Mutating an antibody Fv against an Alicyclobacillus (2Fe-2S)-binding protein

The target, a (2Fe-2S)-binding protein from Alicyclobacillus: MSWTRIASVDELSVGAMKQVTVEDEDIALYHLEDGFYATSDACSHASQPLSKGSLTGHVVACPKHGGKFDIHTGQAVAFPCVIPIQVYQVEVRGTEVWLDF

The starting Fv, with heavy chain (HC) and light chain (LC) each numbered sequentially: VH: EVQLQESGPSLVKPSQTLSLTCSVTGDYRRINFLSWIRKFPGNKLEYMGYINYVGLAEYHPSLKSRISITRDTSKNQYYLQLNSVTTEDTATYYCASKNGRVWGAGTTVTVSS VL: DIVLTQSPATLSVTPGDSVSLSCRASQSVDDFLHWYQQKSHESPRLLIKYASELLSGIPSRFSGSGSGTDFTLSINSVETEDFGMYFCQQNDEEPLTFGGGTKLEIK

Here is the predicted structure of the unmutated complex.
Amino acid sequence: MSWTRIASVDELSVGAMKQVTVEDEDIALYHLEDGFYATSDACSHASQPLSKGSLTGHVVACPKHGGKFDIHTGQAVAFPCVIPIQVYQVEVRGTEVWLDF
Amino acid sequence: EVQLQESGPSLVKPSQTLSLTCSVTGDYRRINFLSWIRKFPGNKLEYMGYINYVGLAEYHPSLKSRISITRDTSKNQYYLQLNSVTTEDTATYYCASKNGRVWGAGTTVTVSS
Amino acid sequence: DIVLTQSPATLSVTPGDSVSLSCRASQSVDDFLHWYQQKSHESPRLLIKYASELLSGIPSRFSGSGSGTDFTLSINSVETEDFGMYFCQQNDEEPLTFGGGTKLEIK
Repeated sequence: MSWTRIASVDELSVGAMKQVTVEDEDIALYHLEDGFYATSDACSHASQPLSKGSLTGHVVACPKHGGKFDIHTGQAVAFPCVIPIQVYQVEVRGTEVWLDF
Repeated sequence: EVQLQESGPSLVKPSQTLSLTCSVTGDYRRINFLSWIRKFPGNKLEYMGYINYVGLAEYHPSLKSRISITRDTSKNQYYLQLNSVTTEDTATYYCASKNGRVWGAGTTVTVSS
Repeated sequence: DIVLTQSPATLSVTPGDSVSLSCRASQSVDDFLHWYQQKSHESPRLLIKYASELLSGIPSRFSGSGSGTDFTLSINSVETEDFGMYFCQQNDEEPLTFGGGTKLEIK
């Protein structure tokens, strides 16, 4: 495990998400009402970018095929996605967002 | 940084099984999705399939009956197995991260009697 | 399967020329279309993701445009290091597919 800085707190408003790249892996960063969260950006169906999808509460929907994931746990919650996605630990340190990768 | 390197035989006889290894070296890390892609003579690329970080694989429908993608996390290696090869399987084989950011150097396999 | 048709098959240019390479999809892929370069004896290199997003470290003379079914890779003032093959690739649906490629060669 090692922590790396991935964003400023101010660059992502509440309810928004964005892709960040850490060591050639694409990570989705989410700013939810209760803080920041991170998962793999790749949906398990066609590897579509979750950061280009839609966010409702703590559930992210894939852009195209209806798959959805619980951001807190990585569990798939809507077909066609059945395989969980990886979740990463995130900490806010001052004005910076850090990822345990 | 992650580095990928394919290895395996350069010549395989028709009807045999093609077996290739993708070795991961460098700073780290697990790749979330590892893909196999091949380039035929004439520069046609084919996406063969991938395996995710928990070891579940998906395959191109045309290959599904004869392909297997697996991994050994303790060796940081991924494997491609293609059964019942024909001369039409002659290609350069690549392993790559599915997001396209990291590619191996490729290994050329000729299927010939 | 989604078919990606690239044109022209070969493009012969002099360094300094500006060029455009076409990729057309058999159905809409929205912006889930990516561009790779492959030089002789090298592995493919991702240049542009999601139709227009230039990867870090790729020269700014490269740009991408389009959505749906029609996509363009543009190279403003081709340099000698740019000659090689260019492929488009879609991840709108499985199976993931590549275009047939465009060869960019010196005139």

All structures and binding outcomes here are computed predictions, not measurements.

1. HC Lys98, in CDR-H3, hydrogen-bonds to and rests against target Ser47, while LC Asp30, in CDR-L1, forms a salt bridge with target Lys64. Would HC K98P + LC D30G bind any differently from the starting design? No, predicted binding is essentially unchanged, so the start remains the running best. Neither new residue keeps a steady contact, but HC Tyr50 gains a hydrogen bond to the target His45 backbone and HC Val54 meets target Ile83, perhaps offsetting the losses.

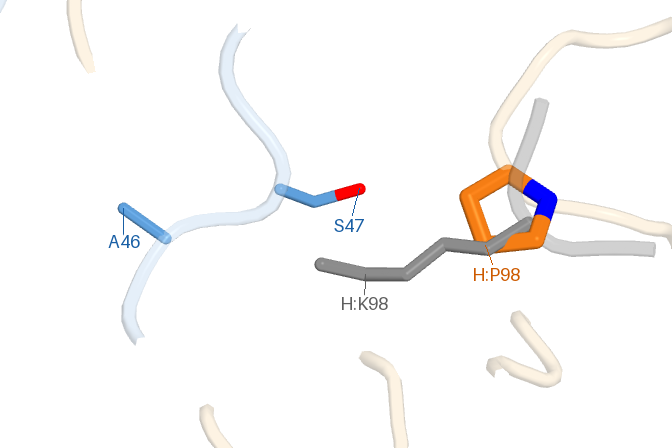
HC K98P near target Ala46 and Ser47, with the old side chain gray, the new one orange and target residues blue. The close-ups each come from a single predicted structure, whose polar contacts are dashed; the discussion ignores those that don't recur across predictions.

2. HC Arg101, in CDR-H3, hydrogen-bonds to target Thr21, lies against Thr21 and Asp24, and pairs with Asp26. LC Asp31 pairs with target Lys52. With HC R101K + LC D31N, would the complex be more or less stable? Much less stable, by prediction, and the mutant is dropped. No reliable binding arrangement emerges. Altering both charge pairs may be responsible, but this mutant cannot separate their effects.

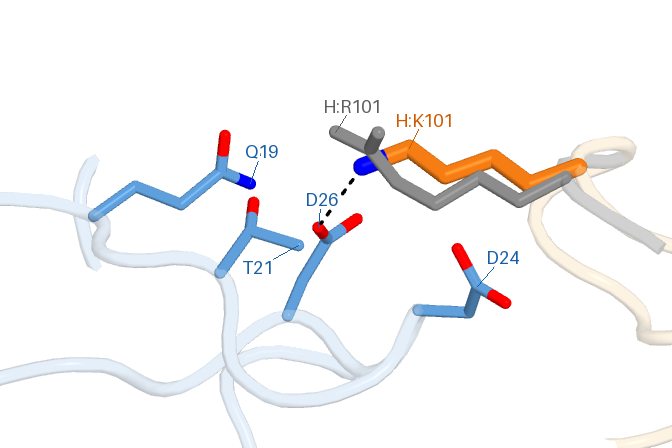
HC R101K near target Gln19, Thr21, Asp24 and Asp26.

3. Is HC R101K alone, replacing that arginine beside target Thr21, Asp24 and Asp26, favourable or unfavourable for binding? Unfavourable in the model, so arginine stays. Lysine keeps the hydrogen bond and salt bridge but loses the packing, suggesting that arginine's broad, flat tip matters alongside its charge. The loss is smaller than before, so LC D31N probably contributed there.

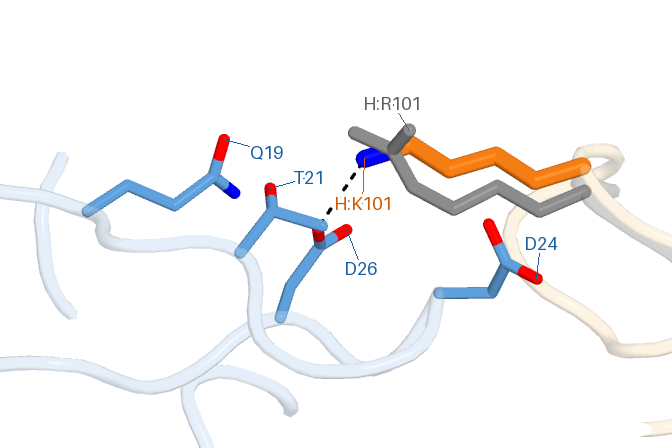
HC R101K with target Gln19, Thr21, Asp24 and Asp26.

4. LC Leu96, in CDR-L3, only grazes target Ala46. Does LC L96Y disrupt association? Yes, predicted association is weaker, and leucine stays. Tyrosine and HC Lys98 both gain hydrogen bonds to the target Ala46 backbone, and HC Val54 reaches target Ile83. These gains do not explain the loss; the larger ring may fit poorly where the antibody chains meet.

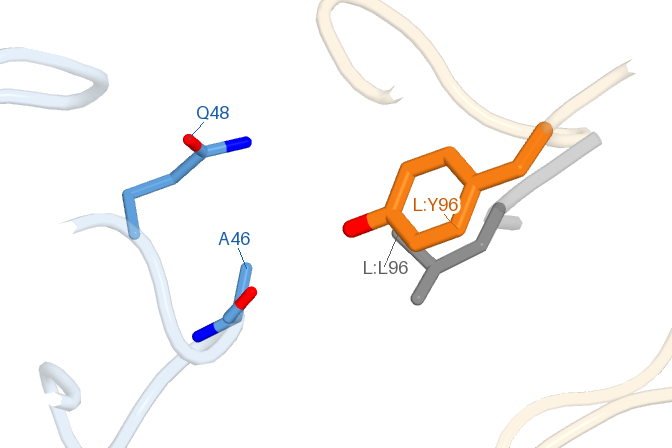
LC L96Y near target Ala46 and Gln48.

5. HC Asn32, in CDR-H1, hydrogen-bonds to target Glu25, Ser40 and Tyr88, and LC Asp31 pairs with target Lys52. How would HC N32K + LC D31E fare against the running best? Likely better, and it becomes the new running best. HC Lys32 forms a salt bridge with target Glu25, while LC Glu31 only brushes Lys52. Among other shifts, HC Phe33 and Lys98 engage target Ala46, and HC Val54 replaces Leu56 against target Ile83. The new charge pair is a plausible cause, though neither mutation is tested alone.

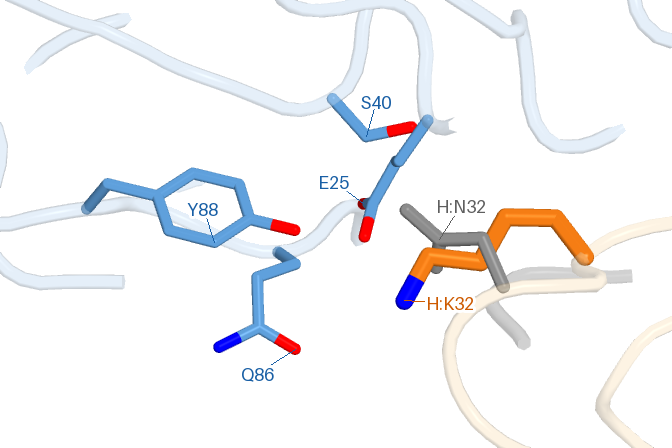
HC N32K near target Glu25, Ser40, Gln86 and Tyr88.

6. LC Lys49, a framework residue, hydrogen-bonds to target Gln19. Does LC K49R lose or gain affinity? It loses predicted affinity and is set aside. Arginine keeps the hydrogen bond and adds a salt bridge to target Asp26, so the contacts offer no clear explanation. It may compete with HC Arg101, which already pairs with that aspartate.

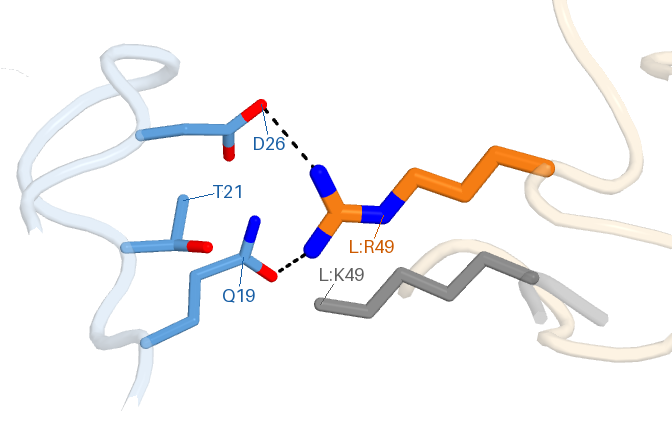
LC K49R near target Gln19, Thr21 and Asp26.

7. HC Lys32 pairs with target Glu25, and LC Lys49 still bonds to target Gln19. Would HC K32H + LC K49L change binding? Yes, it is expected to be weaker, so both lysines stay. Histidine rests against target Glu25 and hydrogen-bonds to it and Ser40, but the salt bridge is gone. Leucine finds no lasting partner. Losing either positive charge near this acidic patch could account for the result.

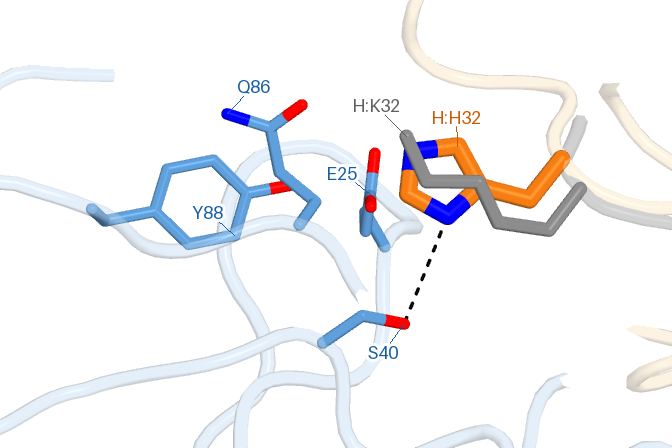
HC K32H near target Glu25, Ser40, Gln86 and Tyr88.

8. HC Phe33, in CDR-H1, lies against target Ala42, Ser44, Ala46 and Ser47. Would HC F33L make the complex more or less stable? Less stable, the model predicts, and phenylalanine is kept. Leucine only skims target Ala42 and Ser47. HC Lys32 also loses its salt bridge, and HC Lys98 its bond to target Ala46. A broad ring seems to cover this loop of small residues better and may steady its neighbours.

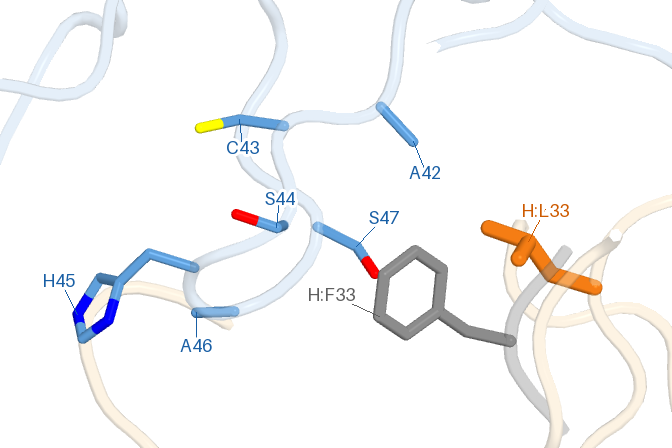
HC F33L beside the target stretch from Ala42 to Ser47.

9. HC Phe33 covers that same loop, while LC Asn91, in CDR-L3, hydrogen-bonds through its backbone to target Gln48. Is HC F33Y + LC N91P favourable for binding? It is predicted to be unfavourable and is not carried forward. Tyrosine bonds to the target Cys43 backbone but stops packing against Ser44 and Ala46. Proline, which restricts backbone shape, loses the bond to target Gln48, although LC Asp92 picks one up. Either mutation could be the costly one.

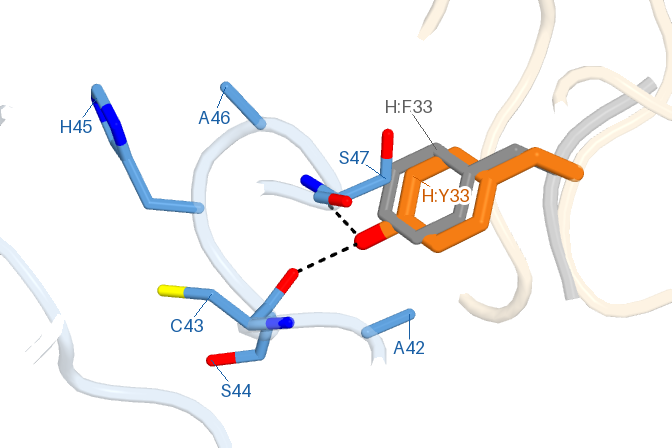
HC F33Y beside the target stretch from Ala42 to Ser47.

10. HC Asn99, in CDR-H3, hydrogen-bonds to the target Asp24 backbone and to Asp26, the aspartate that HC Arg101 pairs with. Does HC N99R + HC R101V disrupt association? Yes, severely in the prediction, and both are discarded. The model cannot place the binder with confidence. Moving the arginine preserves the loop's charge, so the position and shape of these side chains probably matter too.

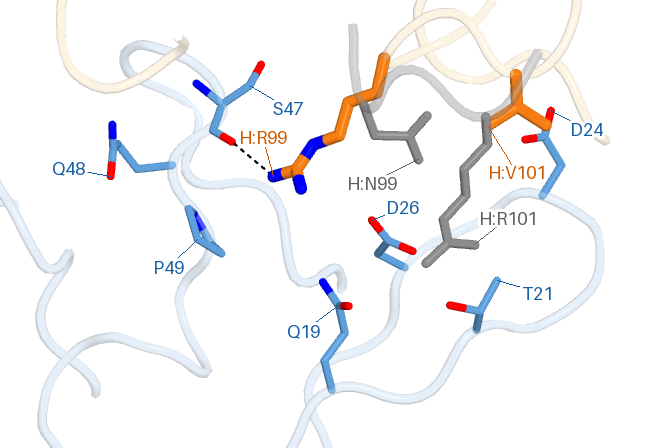
HC N99R + HC R101V near target Gln19, Thr21, Asp24, Asp26, Ser47, Gln48 and Pro49.

11. LC Asn91 holds target Gln48 through a backbone hydrogen bond. How would the binder fare with LC N91T? Likely better, making this mutant the running best. Threonine makes the same bond, so contacts do not explain the gain. Its compact, branched side chain might help hold the loop in a suitable shape.

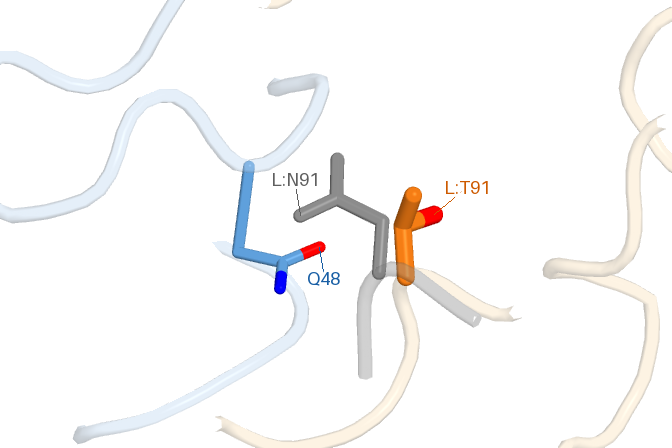
LC N91T near target Gln48.

12. HC Tyr28, in CDR-H1, has no consistent target contact, and HC Tyr50, in CDR-H2, lightly touches target His45 and Ala46. Does HC Y28I + HC Y50F lose or gain affinity? It gains predicted affinity and becomes the running best. Isoleucine also stays clear of the target, and phenylalanine keeps the same light touch, while HC Lys32 now leans on target Gln86. The benefit may be indirect and cannot be assigned to either mutation.

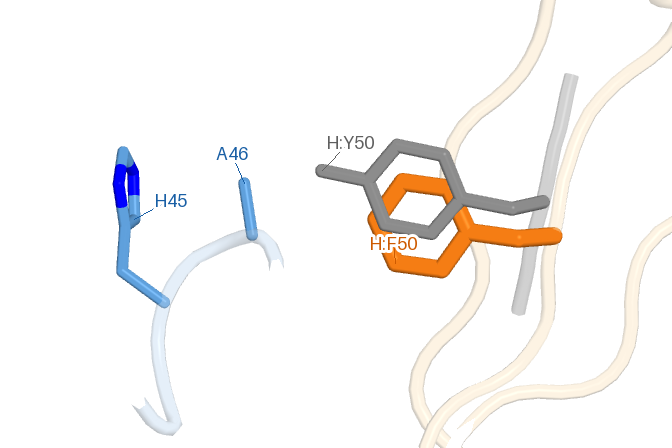
HC Y50F near target His45 and Ala46.

13. HC Arg29, in CDR-H1, just reaches target Glu25, and HC Asn99 bonds to target Asp24 and Asp26. Would HC R29S + HC N99V bind any differently? Yes, far more weakly by prediction, so neither is kept. Serine loses touch with the target, and valine merely grazes Asp26, having no side-chain donor to offer. HC Lys32 also lets go of target Glu25 and Gln86. The lost asparagine bonds are a likely cause, though removing a positive charge may contribute.

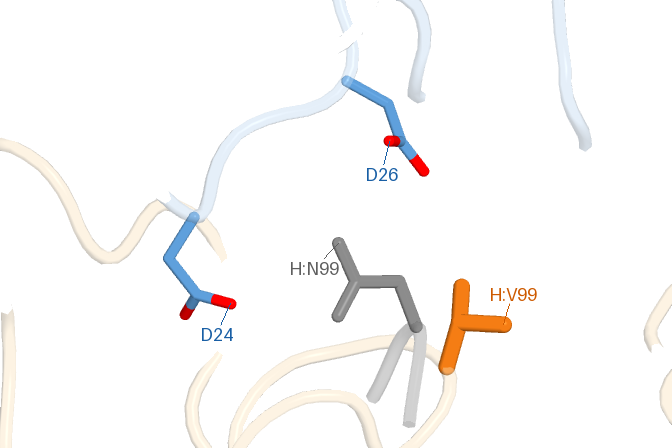
HC N99V near target Asp24 and Asp26.

14. HC Phe33 still spans target Ala42, Ser44, Ala46 and Ser47. Would HC F33D leave the complex more or less stable? Far less stable in the model, and the running best stands. Aspartate makes no lasting contact and the binder shifts, breaking the HC Lys32 salt bridge and bringing HC Asp27 near the like-charged target Glu23. As with leucine, the ring's coverage is lost, and a small charged group appears an even poorer substitute.

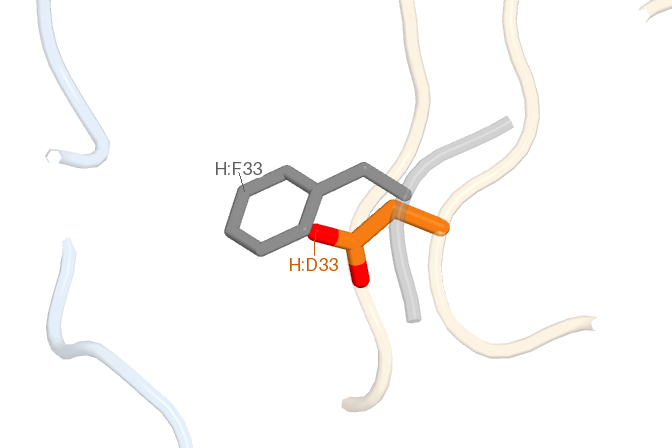
HC F33D, drawn without target residues.

15. HC Asn99 hydrogen-bonds to the target Asp24 backbone and to Asp26. Is HC N99D favourable or unfavourable? Strongly unfavourable, according to the prediction, so asparagine stays. Aspartate is almost the same shape, but it cannot donate those bonds and puts a negative charge beside target Asp26. HC Arg30 moves from target Phe101 to Asp24, and HC Lys32 leaves target Gln86. This site appears to need a well-placed donor and to repel an acid.

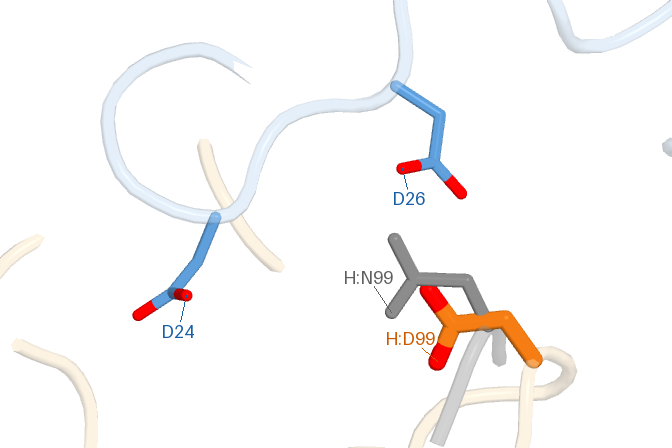
HC N99D near target Asp24 and Asp26.

16. LC Phe32, in CDR-L1, nestles against target Pro49, Lys52, Pro63 and Lys64. Does LC F32V disrupt association? Yes, predicted association is much weaker, and phenylalanine stays. Valine keeps none of these contacts, and LC Asp30 loses its salt bridge to target Lys64. Proline rings and lysine stems offer a nonpolar surface that valine is probably too short to reach.

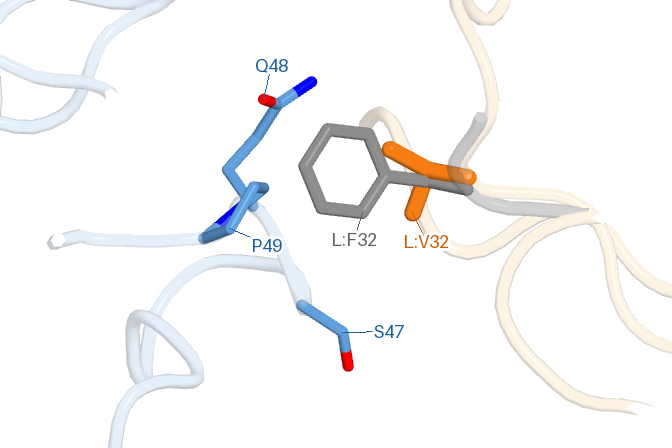
LC F32V near target Ser47, Gln48 and Pro49.

The overall best is mutant 12, which carries HC Y28I + HC N32K + HC Y50F + LC D31E + LC N91T and is predicted to bind far better than the start: VH: EVQLQESGPSLVKPSQTLSLTCSVTGDIRRIKFLSWIRKFPGNKLEYMGFINYVGLAEYHPSLKSRISITRDTSKNQYYLQLNSVTTEDTATYYCASKNGRVWGAGTTVTVSS VL: DIVLTQSPATLSVTPGDSVSLSCRASQSVDEFLHWYQQKSHESPRLLIKYASELLSGIPSRFSGSGSGTDFTLSINSVETEDFGMYFCQQTDEEPLTFGGGTKLEIK

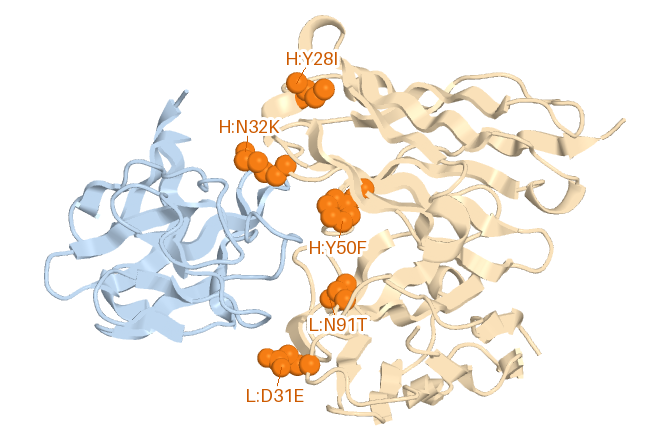
The final complex, with the target pale blue, the binder pale orange and side chains that differ from the start as orange spheres.

Against the target's acidic patch of Asp24, Glu25 and Asp26, the predictions favor precisely placed donors and positive charges: asparagine at HC 99, arginine at HC 101 and, on evidence from paired mutations, lysine at HC 32. Nearby, lysine at LC 49 is preferred to arginine for reaching target Gln19.

They also favor phenylalanine at HC 33, over the target's Ala42 to Ser47 loop, and at LC 32, against target Pro49, Pro63 and the neighbouring lysines. Threonine suits LC 91, where the backbone bonds to target Gln48. In the final model, LC Asp30, Asp92 and Glu53 pair with target Lys64 and Lys52, and HC Tyr53 and Val54 cover target Ile83, though none of these is tested alone.

The predictions argue against an acid at HC 99 or HC 33, shrinking either of those phenylalanines, and replacing HC Arg101, even with lysine. They also caution against trusting an added contact: LC Tyr96 and LC Arg49 each make a new polar bond, yet both lower predicted affinity.